# Shaping a minibinder against Kribbella MbtH

The target is the MbtH protein from Kribbella.

Target sequence: MFRVTENRFVIGPRSFDGSFRLLRMPDGLALSARSWDDVWAACPEFNVPWRAIGFSDLVVRQQVLDVWGDHPDMPS

Starting minibinder: SIEELKEKNINLAVEILKISREKARKIVEKAIEVWKKEGQENAFFYLLEQIERKGIKIEEVQEKFPELWKALRELMEEILQ

Predicted starting complex, target first:
């Protein structure tokens, strides 16, 4: 059984204003994000590696990549 | 107890969404179903969507959302135990 990391971020469906919903785990902080920079700003360490990012579903994942571009650490 | 934890979740939903207890109960019960079927993150996105449908901005719930997260987590730990 794998442990869940403490600082996992999950990107969810777009809000009505076009930003993506962002949850910071485990504390449950609800945020919004319009870019990878907004995700990094939500992390005390600034840079959030691809492995620490989840998505609510594959449609959201593709939308994020289409709108924000590729994450620096994502595999090719 | 499960009932006490469920009432805590309902009370928080009433406070955040400014809705009747009956509507809050339906939302909490749906969140429980979403958690069981799709996982905890999707249950939270469901709740966040309900908040936004009421015209409430994310900034307005940042102080209370952690409380709702904790309450839902406690409830689900009992239900799934």
């Amino acid at each position: 059984m794998f442990r869940v990391t403490e600082n996992r971020f999950v990107i969810g469906p777009r809000s009505f204003d076009g930003s993506f919903r962002l949850l910071r785990m485990p504390d449950g902080l609800a945020l919004s994000a319009r870019s990878w920079d907004d995700v990094w700003a939500a992390c005390p360490e600034f840079n959030v590696p691809w492995r620490a990012i989840g998505f609510s579903d594959l449609v959201v994942r593709q939308q994020v990549l289409d709108v924000w571009g590729d994450h620096p650490d994502m595999p090719s | 107890s499960i009932e006490e934890l469920k009432e805590k979740n309902i009370n928080l939903a009433v406070e955040i969404l400014k809705i009747s207890r009956e509507k809050a109960r339906k939302i909490v019960e749906k969140a429980i179903e979403v958690w069981k079927k799709e996982g905890q993150e999707n249950a939270f996105f469901y709740l966040l969507e309900q908040i936004e449908r009421k015209g409430i901005k994310i900034e307005e719930v940042q102080e209370k959302f952690p409380e709702l997260w904790k309450a839902l987590r406690e409830l689900m730990e009992e239900i799934l135990q």

Every structure and binding change described here is a computational prediction, not an experimental observation.

## Helix 3 and the surface around target Arg21

How is predicted binding affected by serine in place of the binder's Glu52? Very negatively. From helix 3, the glutamate forms a salt bridge with the target's Arg21, hydrogen-bonds to Ser15 and rests against Phe16. The variant cannot be placed on the target with confidence, but serine is probably too short to reach these partners.

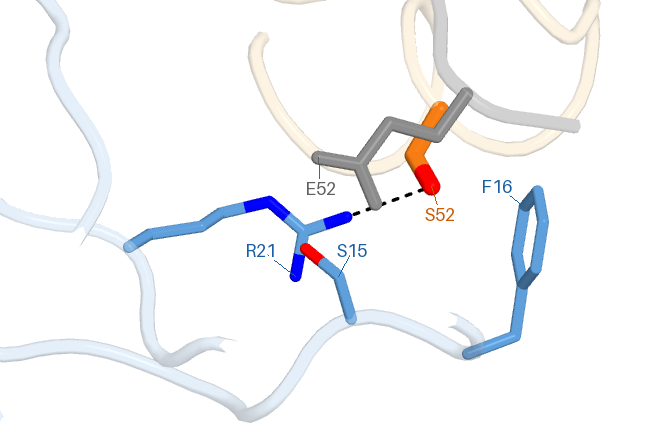
Serine in place of Glu52 near Ser15, Phe16 and Arg21, with the old side chain gray, the new one orange and target residues blue. Here and below, any dashes link polar atoms that lie close in one sampled model; the text counts only contacts that most of the models share.

With tyrosine in place of Phe45, does modelled binding retain, exceed or fall short of that of the running best? It falls short. This helix 3 ring lies against the target's Val10, Ile11, Gly12, Pro13, Arg21, Leu23 and Ser56. Tyrosine yields no reliable bound structure, so we can only infer that its hydroxyl fits poorly in a largely nonpolar patch.

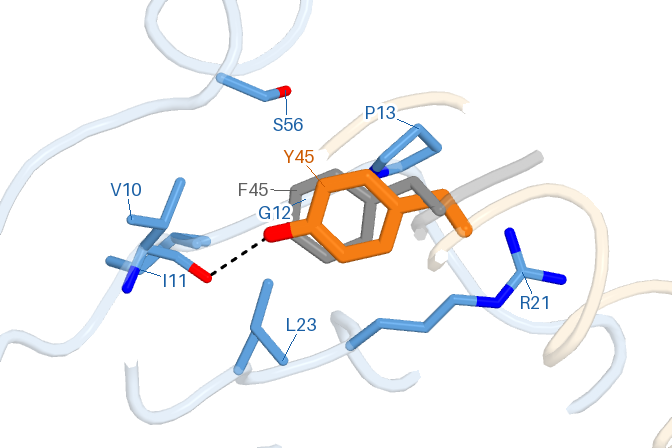
Tyrosine in place of Phe45, with target Val10 to Pro13, Arg21 and Leu23.

What is the expected outcome of leucine in place of Phe45? Binding is likely impaired. The bound arrangement is again uncertain. Leucine is hydrophobic, but its smaller, branched side chain presumably cannot cover the surface that a flat ring does.

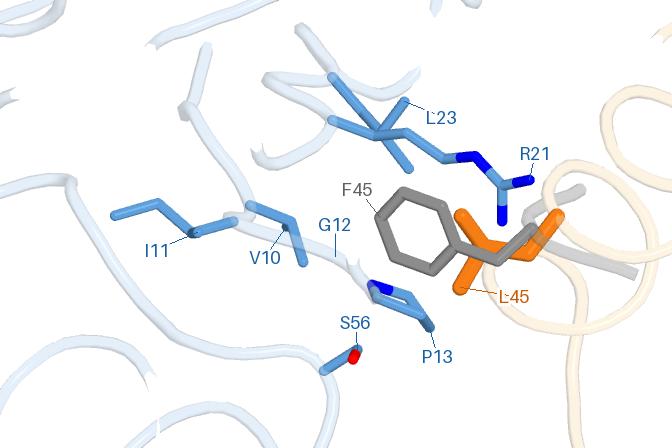
Leucine in place of Phe45 beside target Val10, Pro13, Arg21 and Leu23.

## Helices 3 and 4 across the target's strands and loops

Suppose glutamine stands in place of Pro66. Would the design be a poorer binder? No, it is predicted to be a better one. Proline, in helix 4, only grazes the target's Asp27 and Gly28. Glutamine lies against Gly28 and hydrogen-bonds to both the backbone and side chain of Asp27. The binder's Arg73 also gains a bond to the target's Pro26 backbone, although Glu52 loses its bond to Ser15. A longer, polar side chain seems to suit this loop, and the mutation is carried forward.

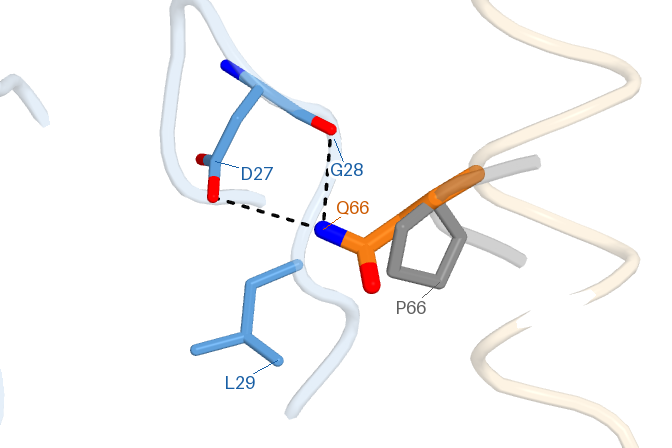
Glutamine in place of Pro66 beside target Asp27, Gly28 and Leu29.

Does aspartate in place of Phe45 enhance predicted affinity over the running best? No, it greatly diminishes it. No trustworthy complex emerges. Aspartate gives up the ring's broad packing and would put a charge against the target's Val10, Pro13 and Leu23, probably at a cost that nearby Arg21 cannot repay.

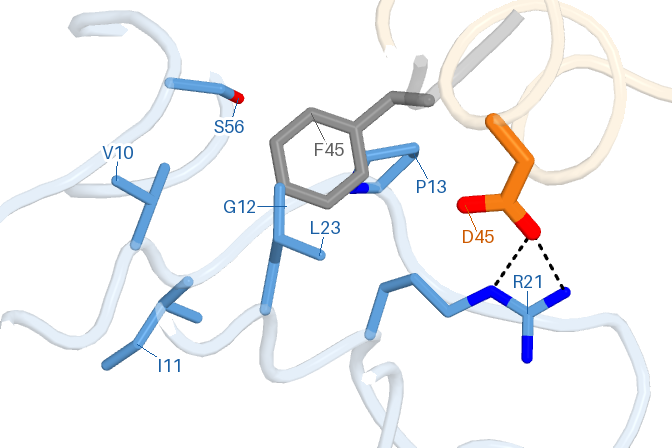
Aspartate in place of Phe45, shown with target Val10, Pro13, Arg21 and Leu23.

True or false: with phenylalanine in place of Leu48, the design is expected to bind less well than the running best? False; it is expected to bind far better. Leucine on helix 3 touches the target's Arg21 and Ala30, and phenylalanine keeps both while reaching Leu31. The binder's Glu49 and Gln62 settle against Arg21 and Ala30 respectively, and Glu52 regains its bond to Ser15. The ring likely fills space that leucine leaves open. This variant becomes the running best.

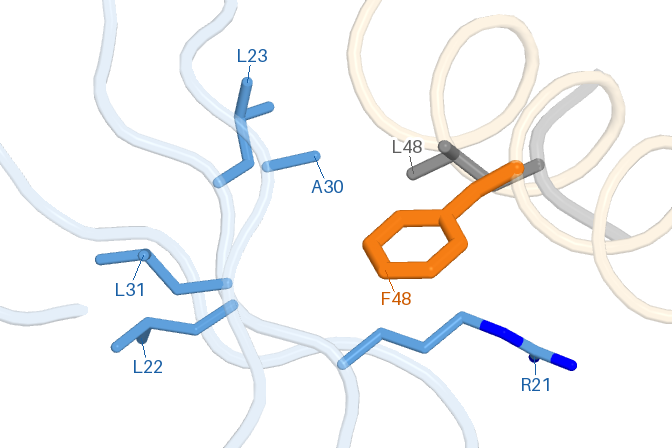
Phenylalanine in place of Leu48, with target Arg21, Leu23, Ala30 and Leu31.

How does leucine in place of Asn42 affect modelled binding? Negatively. In this round, both side chains merely brush the target's Ser56 from helix 3, so the added hydrophobic surface finds little to cover. Elsewhere, the binder's Glu52 and Ile58 gain packing, while Arg73 loses its bond to target Pro26. These shifts do not clearly explain the decline.

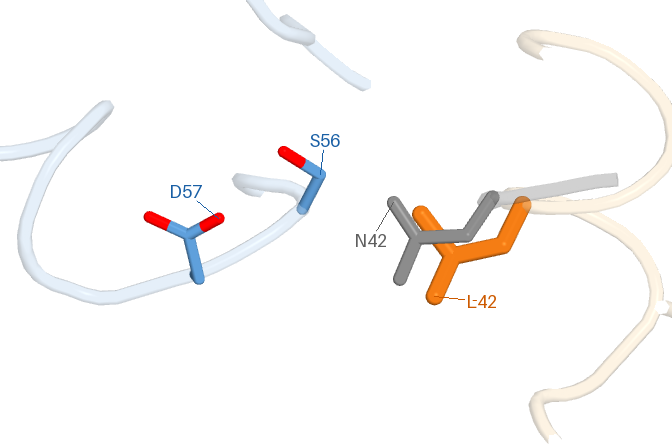
Leucine in place of Asn42 near target Ser56 and Asp57.

With leucine in place of Trp69, is the design predicted to retain, exceed or fall short of the running best's binding? It exceeds it. The helix 4 tryptophan touches the target's Met25 and Gly28 and hydrogen-bonds to the Pro26 backbone. Leucine keeps only Gly28, and the binder's Gln66 loses its bond to the Asp27 backbone. However, the binder's Phe44 now meets Met25, and Glu52 lies against Arg21. Less bulk may let the rest of the binder seat better. Leu69 is kept.

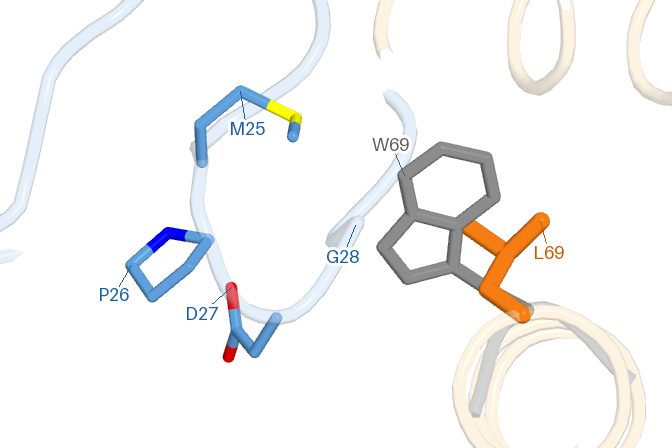
Leucine in place of Trp69 beside the target's Met25 to Gly28.

## The target's stretch from Leu23 to Leu31

What should we expect from glutamate in place of Gln62? Probably weaker binding than the running best, by prediction. From helix 4, glutamine contacts the target's Leu29 and Ala30 and hydrogen-bonds to the Ala30 backbone. Glutamate retains only Leu29, and the binder's Glu52 and Gln66 also lose packing. The shapes are similar, but glutamate cannot donate a hydrogen bond as the amide can, which may be what matters.

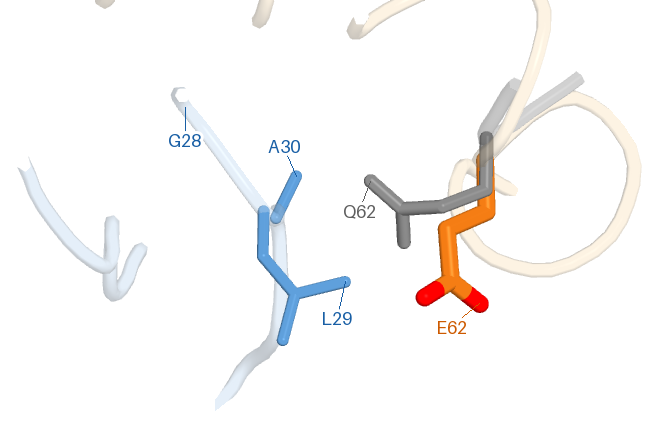
Glutamate in place of Gln62, with target Gly28, Leu29 and Ala30.

Suppose instead that tryptophan is in place of Gln62. Would that make a poorer binder? Yes, the prediction is a poorer one. Tryptophan keeps the target's Leu29 and reaches Leu31 and Phe46, but abandons Ala30, while the binder's Gln66 slips off Gly28. Both replacements at position 62 lose the Ala30 backbone bond, suggesting that it is worth more than added hydrophobic contact.

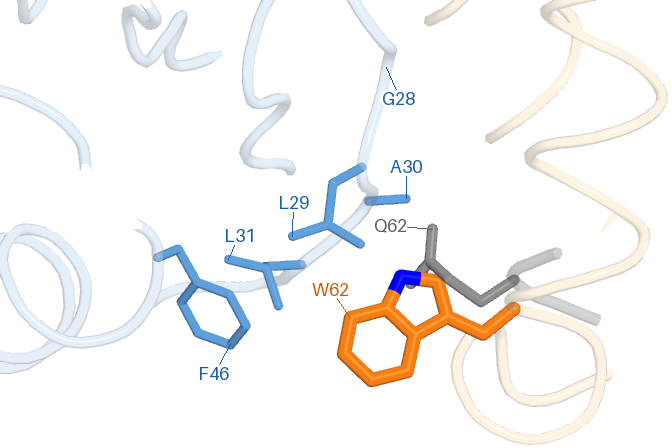
Tryptophan in place of Gln62 among target Leu29, Ala30, Leu31 and Phe46.

Does arginine in place of Phe44 raise computed affinity? No, it lowers it sharply. Like the phenylalanine on helix 3, arginine lies against the target's Met25. It adds a hydrogen bond to the Pro26 backbone, but the binder's Arg73 loses its own bond there. The two arginines may compete, and a charge is probably unwelcome beside the target's nonpolar Leu23 and Met25.

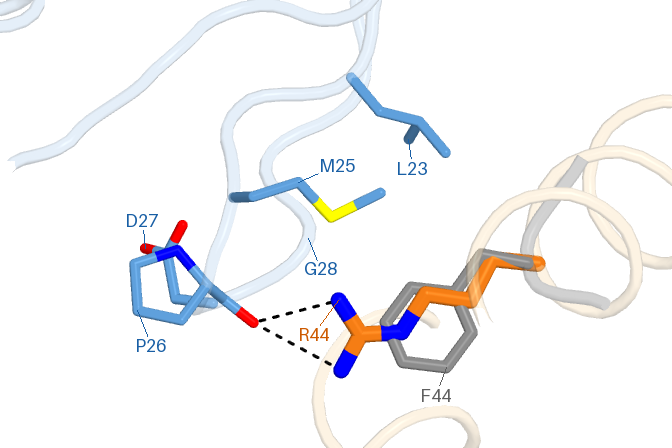
Arginine in place of Phe44 near target Leu23, Met25 and Pro26.

True or false: tyrosine in place of Phe65 leaves predicted binding weaker than that of the running best? False; it is about the same. The helix 4 ring stays on the target's Ala30 and now also touches Leu23, while the binder's Gln66 recovers its bond to the Asp27 backbone. There seems to be room for a hydroxyl but no clear reward, so Phe65 stays.

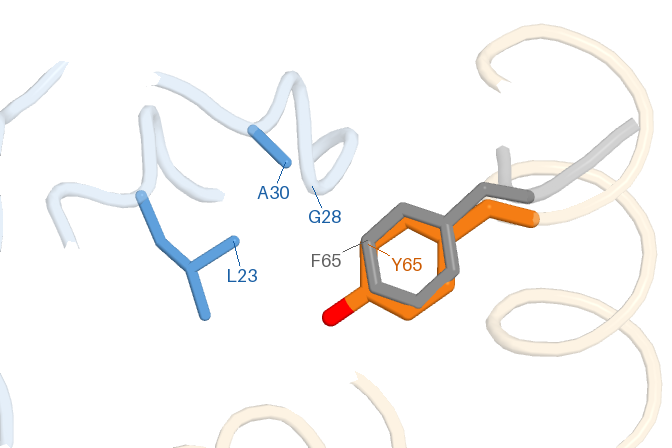
Tyrosine in place of Phe65, with target Leu23, Gly28 and Ala30.

How is expected binding affected by leucine in place of Phe44? It isn't, really. Leucine keeps the target's Met25 and adds Leu23. Nearby contacts reshuffle: the binder's Phe65 gains Leu23 as Phe48 loses it, Leu69 shifts from Gly28 to Asp27, and Gln66 bonds to the Asp27 backbone. Position 44 appears to need a nonpolar side chain, though not necessarily a ring. The running best is unchanged.

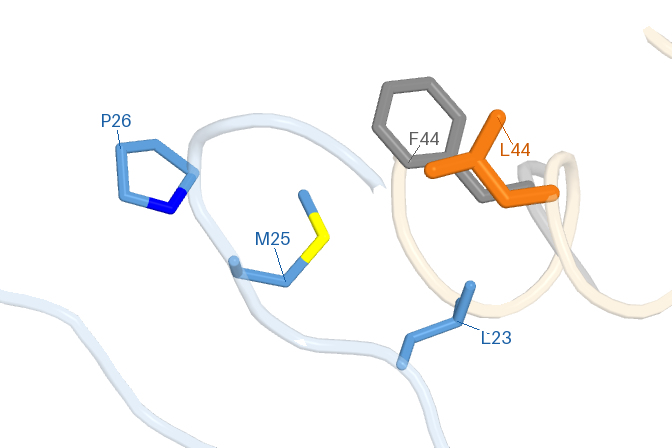
Leucine in place of Phe44 beside target Leu23, Met25 and Pro26.

## The Arg21 surface and the Pro26 loop

Does the variant with glutamine in place of Glu52 retain, exceed or fall short of the running best's modelled binding? It retains it. Glutamine preserves the hydrogen bond to the target's Ser15 and exchanges the Arg21 salt bridge for a hydrogen bond. Given the result with serine, reach and hydrogen bonding seem more important here than charge. With nothing gained, Glu52 remains.

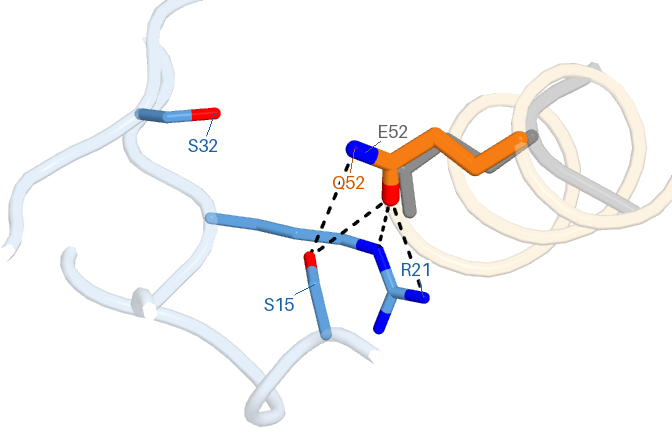
Glutamine in place of Glu52, with target Ser15, Arg21 and Ser32.

What outcome is predicted for tyrosine in place of Glu52? Binding is likely much impaired. Tyrosine lies against the target's Ser15, Phe16 and Arg21 and hydrogen-bonds to the Phe16 backbone, but loses glutamate's polar links to Ser15 and Arg21. The binder's Glu49 trades its packing on Arg21 for a salt bridge, apparently without making up the loss. A slender side chain that bonds to both partners seems to fit better.

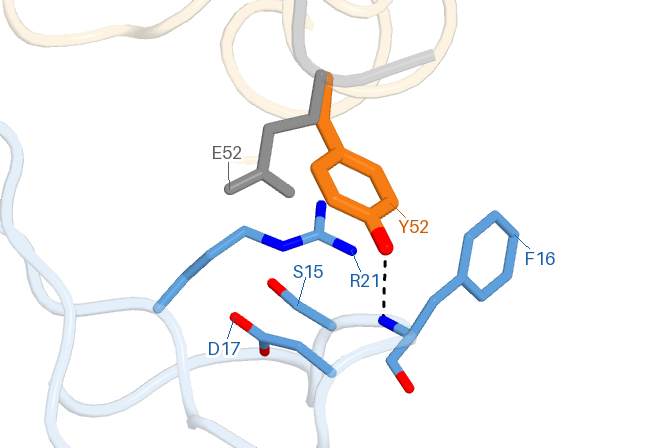
Tyrosine in place of Glu52 near target Ser15, Phe16, Asp17 and Arg21.

Suppose histidine is in place of Phe45. Would modelled binding be poorer? Yes, far poorer. Histidine still touches the target's Gly12, Pro13, Arg21 and Leu23, but loses Ser56 and swaps packing on Val10 for a hydrogen bond to its backbone. The binder's Phe65 picks up Leu23. Together, the mutations at position 45 suggest that this patch needs a ring that is both large and nonpolar.

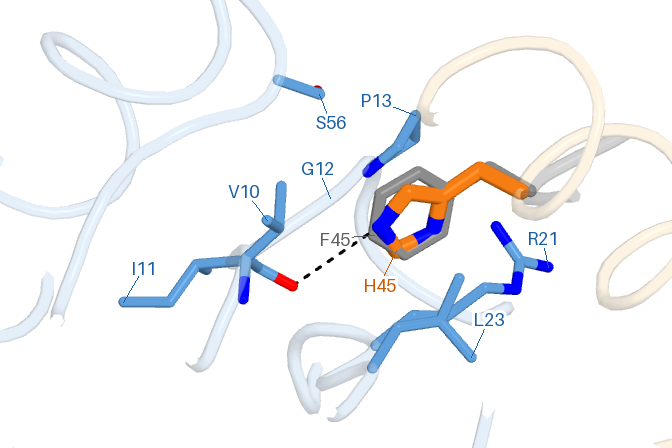
Histidine in place of Phe45, with target Val10 to Pro13, Arg21 and Leu23.

Is affinity predicted to be enhanced by tyrosine in place of Leu69? No, it is diminished. Leucine touches only the target's Gly28, whereas tyrosine spans Met25 to Gly28 and bonds to the Pro26 backbone. The binder's Phe65 gains Leu23 and Gln66 bonds to the Asp27 backbone, but Phe44 loses Met25. That contact is also missing with Trp69, so a large ring here may crowd its neighbour despite touching more of the target.

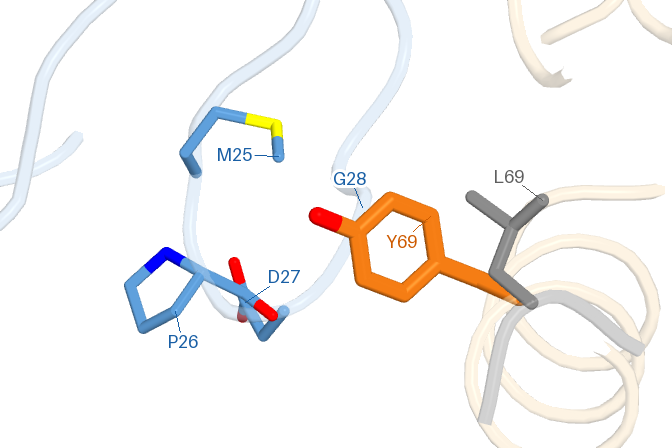
Tyrosine in place of Leu69 beside the target's Met25 to Gly28.

## What this target wants

The best design overall carries glutamine in place of Pro66, phenylalanine in place of Leu48 and leucine in place of Trp69. Its interface is modelled with confidence, and it is predicted to bind far better than the starting design.

Final sequence: SIEELKEKNINLAVEILKISREKARKIVEKAIEVWKKEGQENAFFYLFEQIERKGIKIEEVQEKFQELLKALRELMEEILQ

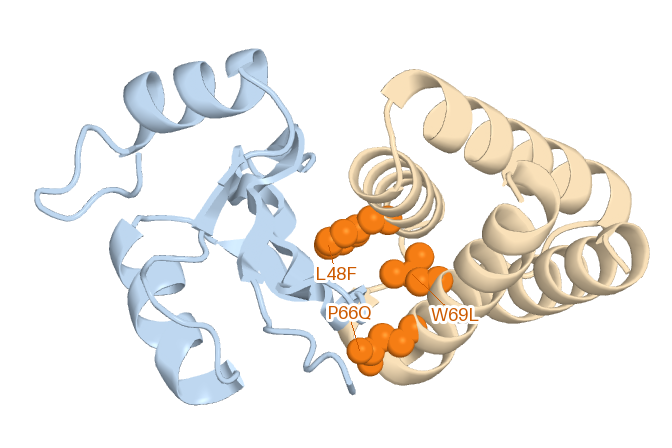
The final complex, with the target pale blue, the binder pale orange and the side chains that differ from the start as orange spheres.

On helix 3, the predictions favor a hydrophobic centre: Phe45 across the target's Val10, Gly12, Pro13, Arg21 and Leu23, and Phe48 against Arg21, Leu23 and Ala30. Position 44 takes phenylalanine or leucine beside target Met25, and position 52 takes glutamate or glutamine to reach Ser15 and Arg21. The binder's Glu41 also pairs with target Arg8, though no round tests it.

On helix 4, they favor Gln62 bonded to the target's Ala30 backbone, phenylalanine or tyrosine at 65, glutamine over proline at 66, and a compact leucine at 69 beside target Gly28. The binder's Arg73, also untested, bonds to the target's Pro26 backbone.

They disfavor smaller or more polar side chains at 45, arginine at 44, leucine at 42, serine or tyrosine at 52, glutamate or tryptophan at 62, and large rings at 69. Extra contacts alone do not ensure better predicted binding, especially when they displace an existing hydrogen bond or a neighbour's packing.